An exposed β-sheet poses two chemical problems for a binder. The backbone groups along its edge need hydrogen-bond partners in register, while its face, a mixture of nonpolar and polar side chains, needs a cover that compensates for the water displaced. The target here, a bacterial IS200/IS605 family transposase, presents such a site to a 69-residue minibinder. All structures and outcomes are predictions, untested by experiment.

The target sequence is: MQRSKVECYIHFVWATRNREPFLTPKFERIAYRCMKQEIERLQCVPLAIGGMPDHVHCVVQLHSTVSIARMAQAMKGTSSKFLNNEAKMGQAFDWQDHYGAFSVSRSHLKRVLRYVNGQKQHHELGKLWSEWEETEIHWDLPATDTVP

The starting binder is: GAEVIHVDESASPEDVRELFREAARRSPNIIALVSEEVSDKILDVLYSVAFKLFVNPEPMDPDAEVDLQ

In silico complex, binder last:
Amino acid sequence: MQRSKVECYIHFVWATRNREPFLTPKFERIAYRCMKQEIERLQCVPLAIGGMPDHVHCVVQLHSTVSIARMAQAMKGTSSKFLNNEAKMGQAFDWQDHYGAFSVSRSHLKRVLRYVNGQKQHHELGKLWSEWEETEIHWDLPATDTVP
Amino acid sequence: GAEVIHVDESASPEDVRELFREAARRSPNIIALVSEEVSDKILDVLYSVAFKLFVNPEPMDPDAEVDLQ
């Protein structure tokens, strides 16, 4: 019987370099896909990714073997590399050098997910949901019921 | 590396701001360990501080056109 249970939810936040609004819908989709893929590659669970053209928020359930720093570096590094090498932005892309990370208790999780998923509704009129936010199961709490 | 701070249920809004201010002096990367006992009010303050620190890091003049830090 699997006896390990890890409930480590982390809310990450960081901005683009100088808050440049690099993440138009096309490049945002690329960045969020890269981040989601890195989260999953490290056996973590992406719970929400949201933001505006100049910043991102991400809520991740960390696997017991993955540090906050490693998760942040993987998400930022892979997305930056792909945006610069594959997305044809017409200028160099960069994230800011720093990040914030906040532990999220299970009791706060629903509130935090709502905060992250609501980023665009506060700042863009007439835009549809990001396809990534719509495709995520926002109420899925796999950490308490799933251990790889 | 990252600077680790702890936010517990006794924290006031000003305690939260000061914890982040001091941590930011020591590291560009901040990890906040937030107690489950923290009220929704303090959680909202935490996220307001996070926004200012990592997205919009300058003091706000309500009439200022842009953030200038």

In the starting model, binder residues N29 to V34 run along the target strand from Y99 to S103, hydrogen bonding to it. The binder's second helix lays L46, Y47, A50 and F54 over the sheet, and its D40 and D44 form salt bridges with target R111. Each variant is made from, and compared with, the best design so far, called the reference.

The first variant combines V34A and L53M, and the predicted consequence for complex formation is a large loss. Binder strand position 34 keeps its backbone hydrogen bond to target S103, and helix position 53 remains marginal to the interface. Elsewhere, some contacts form, but binder L46 and Y47 disengage from target F102 and Y115, respectively. Neither mutation can be blamed individually.

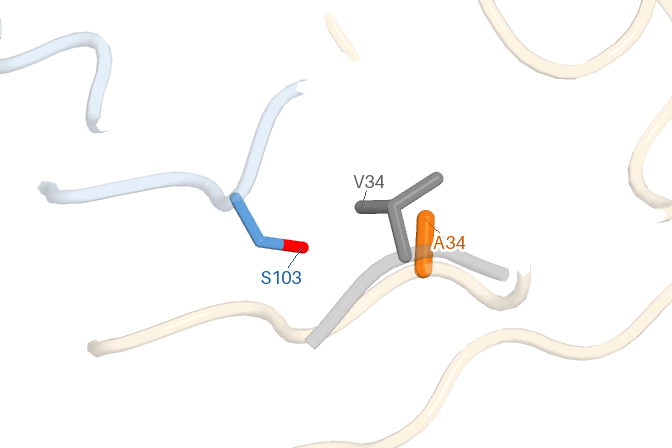
V34A beside target S103, with the old side chain in gray, the new one in orange and the target in blue. Dashes in these pictures mark polar contacts in a single prediction; a bond that most other predictions lack is treated as absent in the text.

Incorporating F54Q is expected to reduce affinity. From the binder's second helix, the phenylalanine covers target V13, H98, Y99, G100 and F102. Glutamine retains V13 and G100 and makes a backbone-mediated hydrogen bond with H98, but gives up Y99 and F102. A flexible amide is probably a poor substitute for a broad ring on this patch.

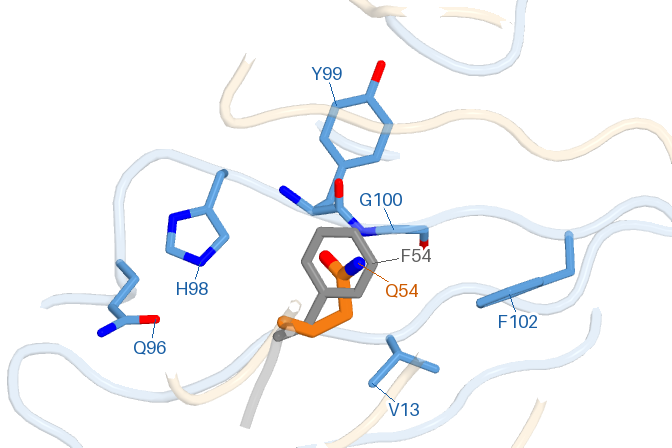
F54Q among target V13, H98, Y99, G100 and F102.

Where V55D is made, the binder's computed affinity slips. Both residues at this helix position hydrogen bond through the backbone to target R19, but only valine rests against target H55. Binder L46 and Y47 also lose contacts. The nearby arginine apparently does not compensate for exchanging nonpolar surface for a carboxylate.

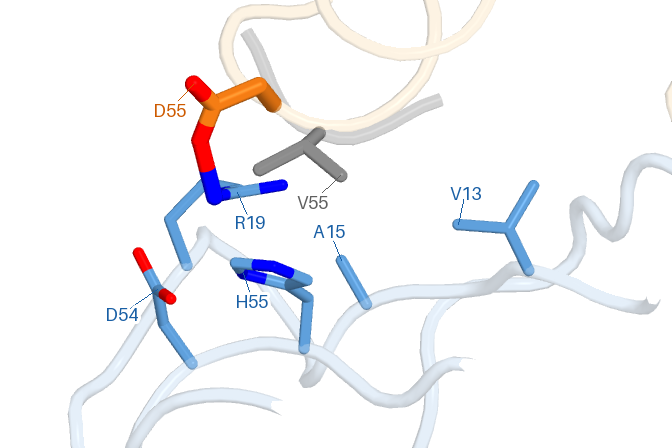
V55D with target V13, A15, R19, D54 and H55.

With P57L, the binder likely ranks above the reference. Proline, in the loop after the second helix, has no consistent partner, whereas leucine reaches target R19 and Q96, and binder Y47 gains contact with target F102. Long polar side chains have aliphatic stems, which leucine may exploit to extend the interface. P57L is carried forward.

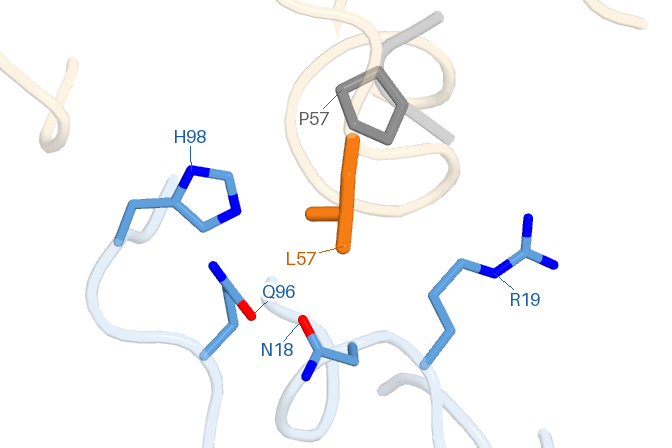
P57L near target N18, R19, Q96 and H98.

Checked in silico, S35L with L68I looks like a major downgrade. Binder loop position 35 only grazes the target before and after, and position 68, in the third helix, makes no lasting contact. Nevertheless, the binder shifts on the target, and its L57 leaves target Q96. The local contacts do not reveal which mutation is responsible.

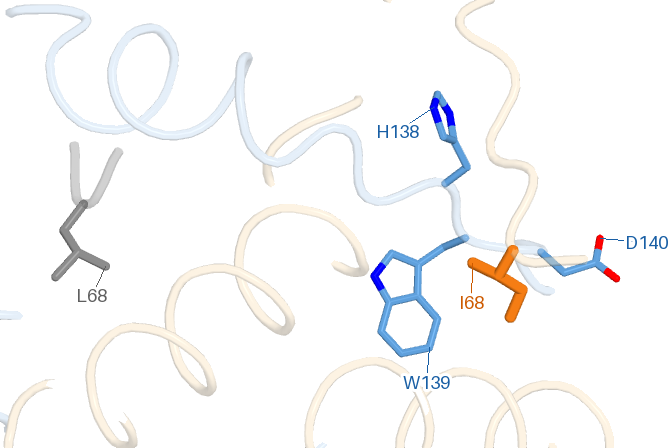
L68I near target H138, W139 and D140, with the old binder superimposed on the new pose.

For A50Q, the predicted effect on complex formation is a large loss. The alanine sits in the binder's second helix, against target F102. With glutamine, the binder can no longer be placed reliably, so there are no new contacts to interpret. The longer polar side chain seems hard to accommodate in this particular sequence.

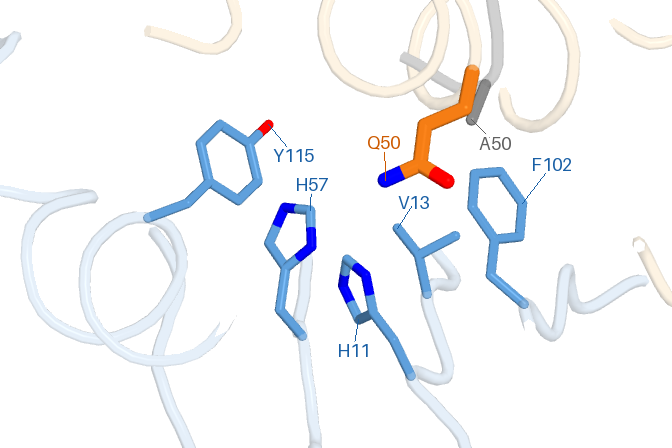
A50Q with target H11, V13, H57, F102 and Y115.

Incorporating M60L is predicted to boost affinity. Neither residue at this binder loop position engages the target consistently, and binder Y47 actually loses contact with target F102 and V112. The contacts do not explain the gain, although an effect on the binder's own conformation is possible. M60L joins P57L in the reference.

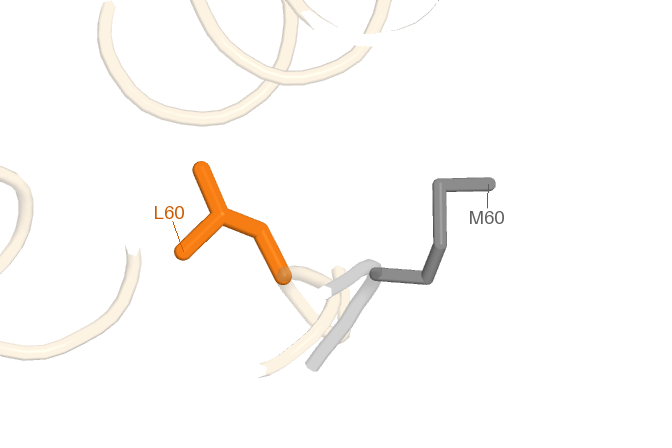
M60L, with no target residue close enough to be drawn.

Where Q69V is introduced, modelled affinity falls. The binder's terminal glutamine brushes target Y115 and Q119, while valine settles against target H123. The new contact brings no net benefit, perhaps because a polar residue better suits the end of the chain.

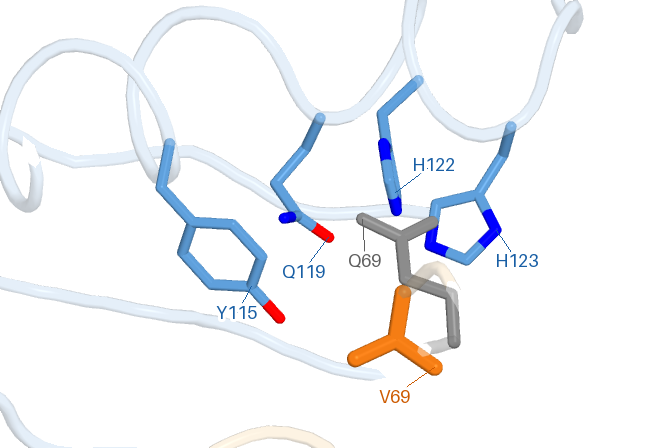
Q69V beside target Y115, Q119, H122 and H123.

With F54I, the binder likely ranks far below the reference. Isoleucine still meets target V13, G100 and F102 but misses Y99, and binder V55 and L57 lose target H55 and Q96, respectively. Together with F54Q, this suggests that the position needs the reach and flat shape of an aromatic ring, and that hydrophobicity alone is insufficient.

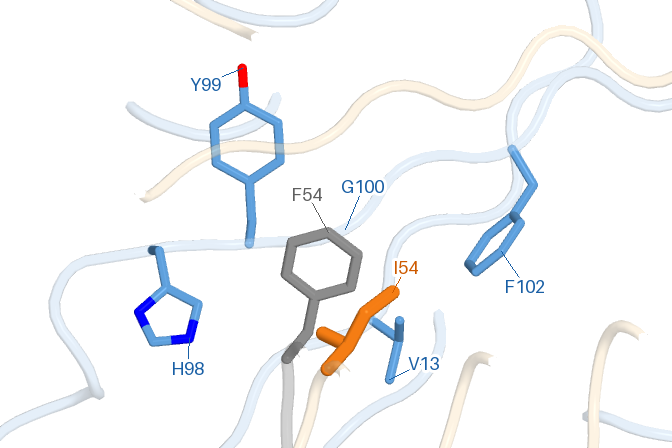
F54I among target V13, H98, Y99, G100 and F102.

Assessed computationally, the pair P28A and A32S appears to be a severe setback. Binder loop position 28 still touches target H98, and strand position 32 keeps its backbone pairing with target A101 and S103 and its contact with F102. These unchanged interactions leave the result unexplained. Lost proline rigidity or a poorly satisfied hydroxyl could each contribute.

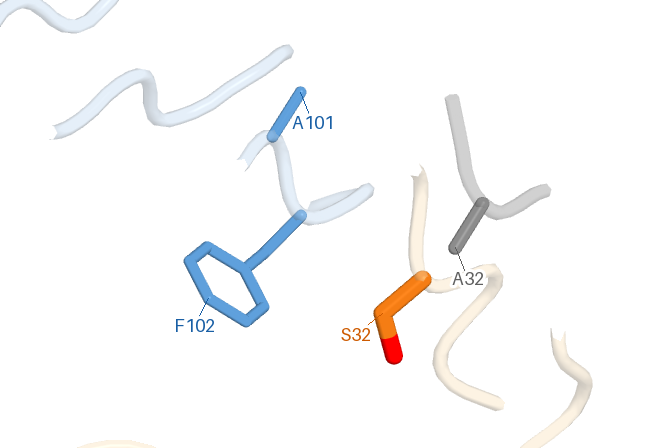
A32S next to target A101 and F102.

The computed consequence of L57A for complex formation is a loss. In the current reference, this loop leucine lies against target Q96 and H98, whereas alanine scarcely reaches Q96. Since both proline and alanine fare worse than leucine, the earlier gain probably comes from the larger side chain and not merely from removing proline.

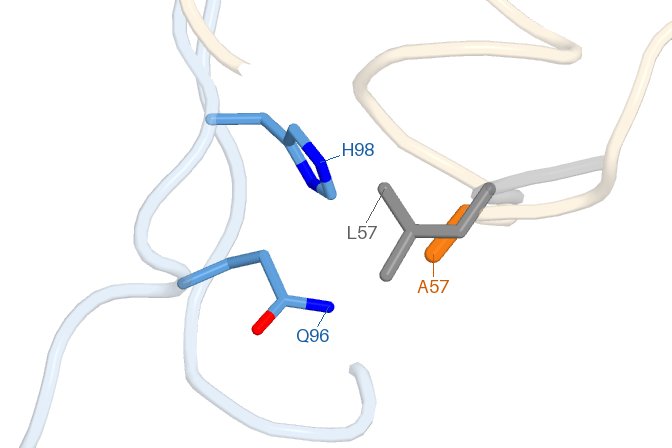
L57A beside target Q96 and H98.

Introducing I30H is expected to reduce affinity sharply. Binder I30 pairs its backbone with target Y99 and A101, and with histidine no dependable bound arrangement emerges. Although these bonds belong to the main chain, a β-branched, nonpolar side chain favors strand geometry and may hold them in register.

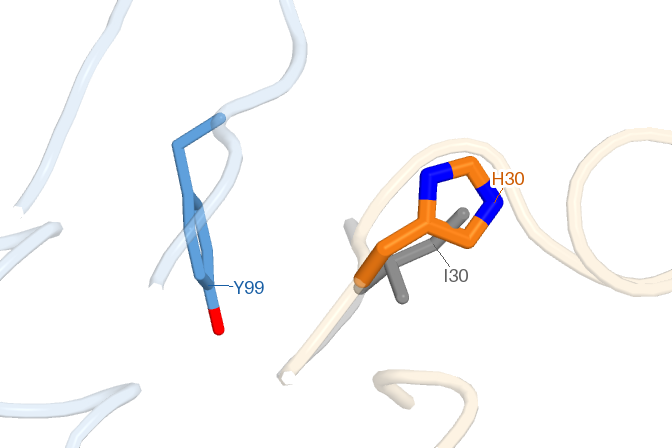
I30H next to target Y99.

Where V38N is made, predicted affinity drops steeply. Valine, in the loop before the binder's second helix, makes a backbone hydrogen bond to target H108, which asparagine only skims. The valine side chain may help to position this loop, although the lost bond alone need not account for so large an effect.

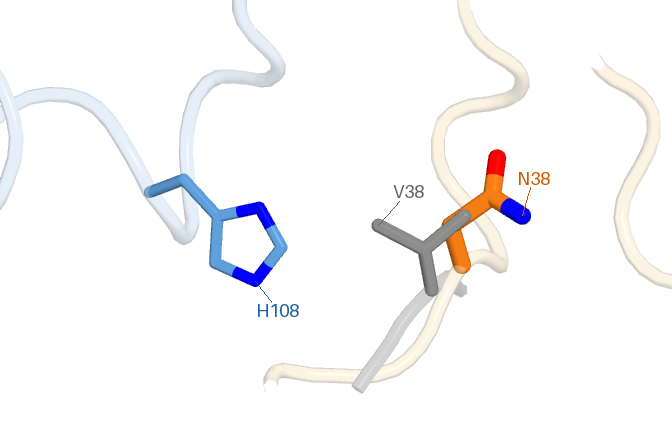
V38N beside target H108.

With A50Q and F51E together, the binder likely ranks above the reference. Binder Q50 keeps the contact with target F102, adds V13 and hydrogen bonds to target H57, chemistry that suits a surface mixing hydrocarbon with histidine. Its helix neighbor at position 51 stays peripheral, trading slight contact with target R19 and H55 for slight contact with Y115. Binder L43 also gains target R111.

The contrast with A50Q alone shows how strongly a mutation depends on its surroundings. Removing the bulky F51 may let the helix accommodate glutamine, but F51E is not tested alone and the background now also contains M60L, so the credit cannot be divided. Both mutations enter the reference.

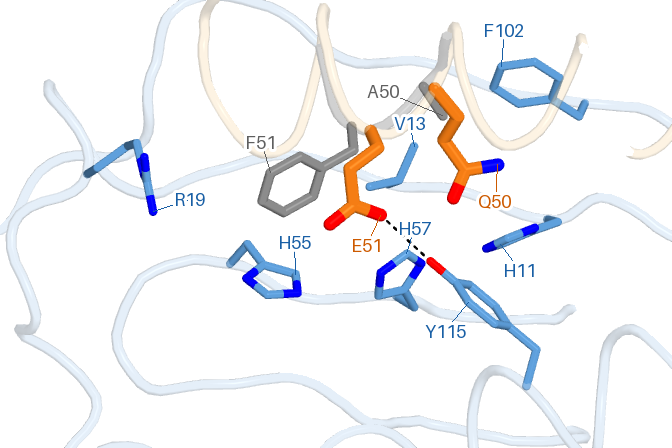
A50Q and F51E with target V13, R19, H55, H57, F102 and Y115.

Checked in silico, Y47F with N56G looks like a downgrade. In the second helix, F47 keeps the tyrosine's contact with target Y115 and adds V112, while G56 forms a backbone hydrogen bond to target R19, which N56 now only grazes. However, the binder moves, its Q50 switches from target H57 to H11, and its L57 loses target N18. The rearrangement may cost more than the new contacts return.

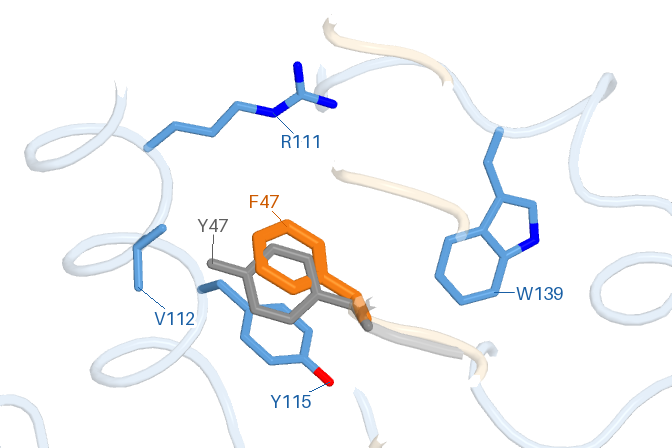
Y47F near target R111, V112, Y115 and W139, with the old binder superimposed on the new pose.

Y47F on its own makes essentially no difference to predicted complex formation. The ring again touches target V112 as well as Y115, while binder E36 loses its close contact with target S105. The hydroxyl appears dispensable in this background, and the reference keeps tyrosine.

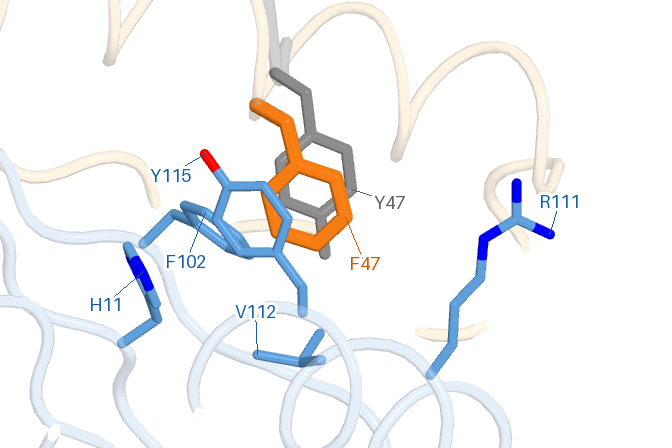
Y47F among target H11, F102, R111, V112 and Y115.

Incorporating N56G alone is predicted to reduce affinity greatly. Glycine gains the backbone bond to target R19, but binder V55 loses its own, and binder F54 loses both its backbone pairing with target A15 and its contact with target H98. Glycine's flexibility may loosen the end of the helix. The two single variants thus point to N56G as the liability in the pair.

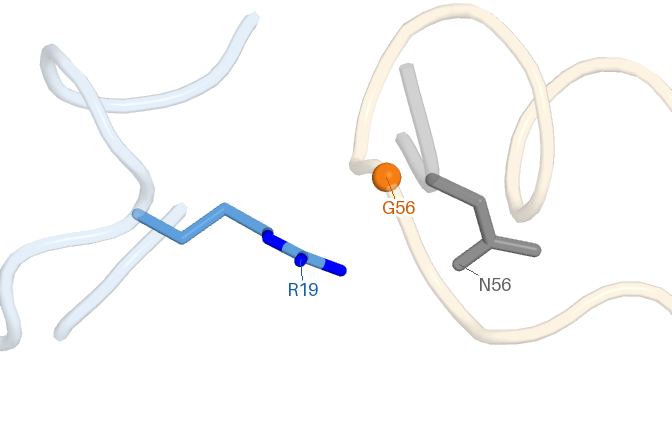
N56G beside target R19.

The best design overall carries A50Q, F51E, P57L and M60L. It ranks far above the starting binder, and its interface is predicted with confidence.

Its sequence is: GAEVIHVDESASPEDVRELFREAARRSPNIIALVSEEVSDKILDVLYSVQEKLFVNLEPLDPDAEVDLQ

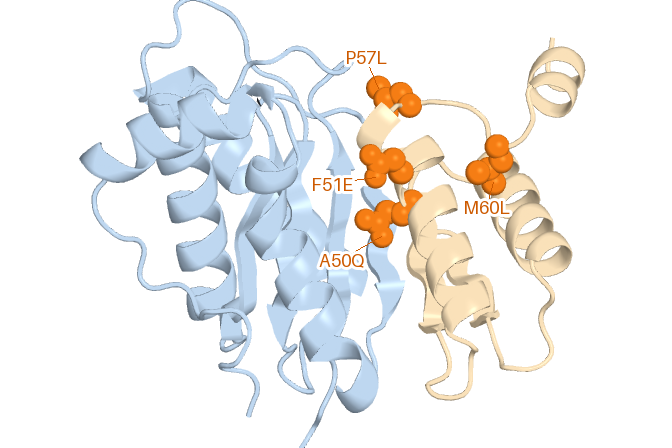
The final complex, with the target in pale blue, the binder in pale orange and the side chains that differ from the start as orange spheres.

The predictions favor a binder that pairs with the edge of this sheet and covers its face. Binder residues 28 to 34 supply the pairing with target Y99 to S103, with a strand-forming isoleucine preferred over histidine at position 30. On the face, binder position 54 calls for an aromatic ring over target V13 and F102, position 55 for a nonpolar side chain against target H55, and position 57 for one long enough to reach the target loops at R19 and Q96. Glutamine at binder position 50 can engage target H57, but is favored only in the design that also carries E51 and L60. Either tyrosine or phenylalanine serves at binder position 47 against target Y115. Binder D40 and D44 retain their salt bridges to target R111, although their contribution is untested.

The predictions disfavor replacing the ring at binder position 54, placing an acid at 55, introducing glycine at 56, shortening L57, or exchanging V38 for asparagine or Q69 for valine. They also favor judging each new contact by its effect on the whole interface, since a local gain can accompany the loss of established interactions nearby.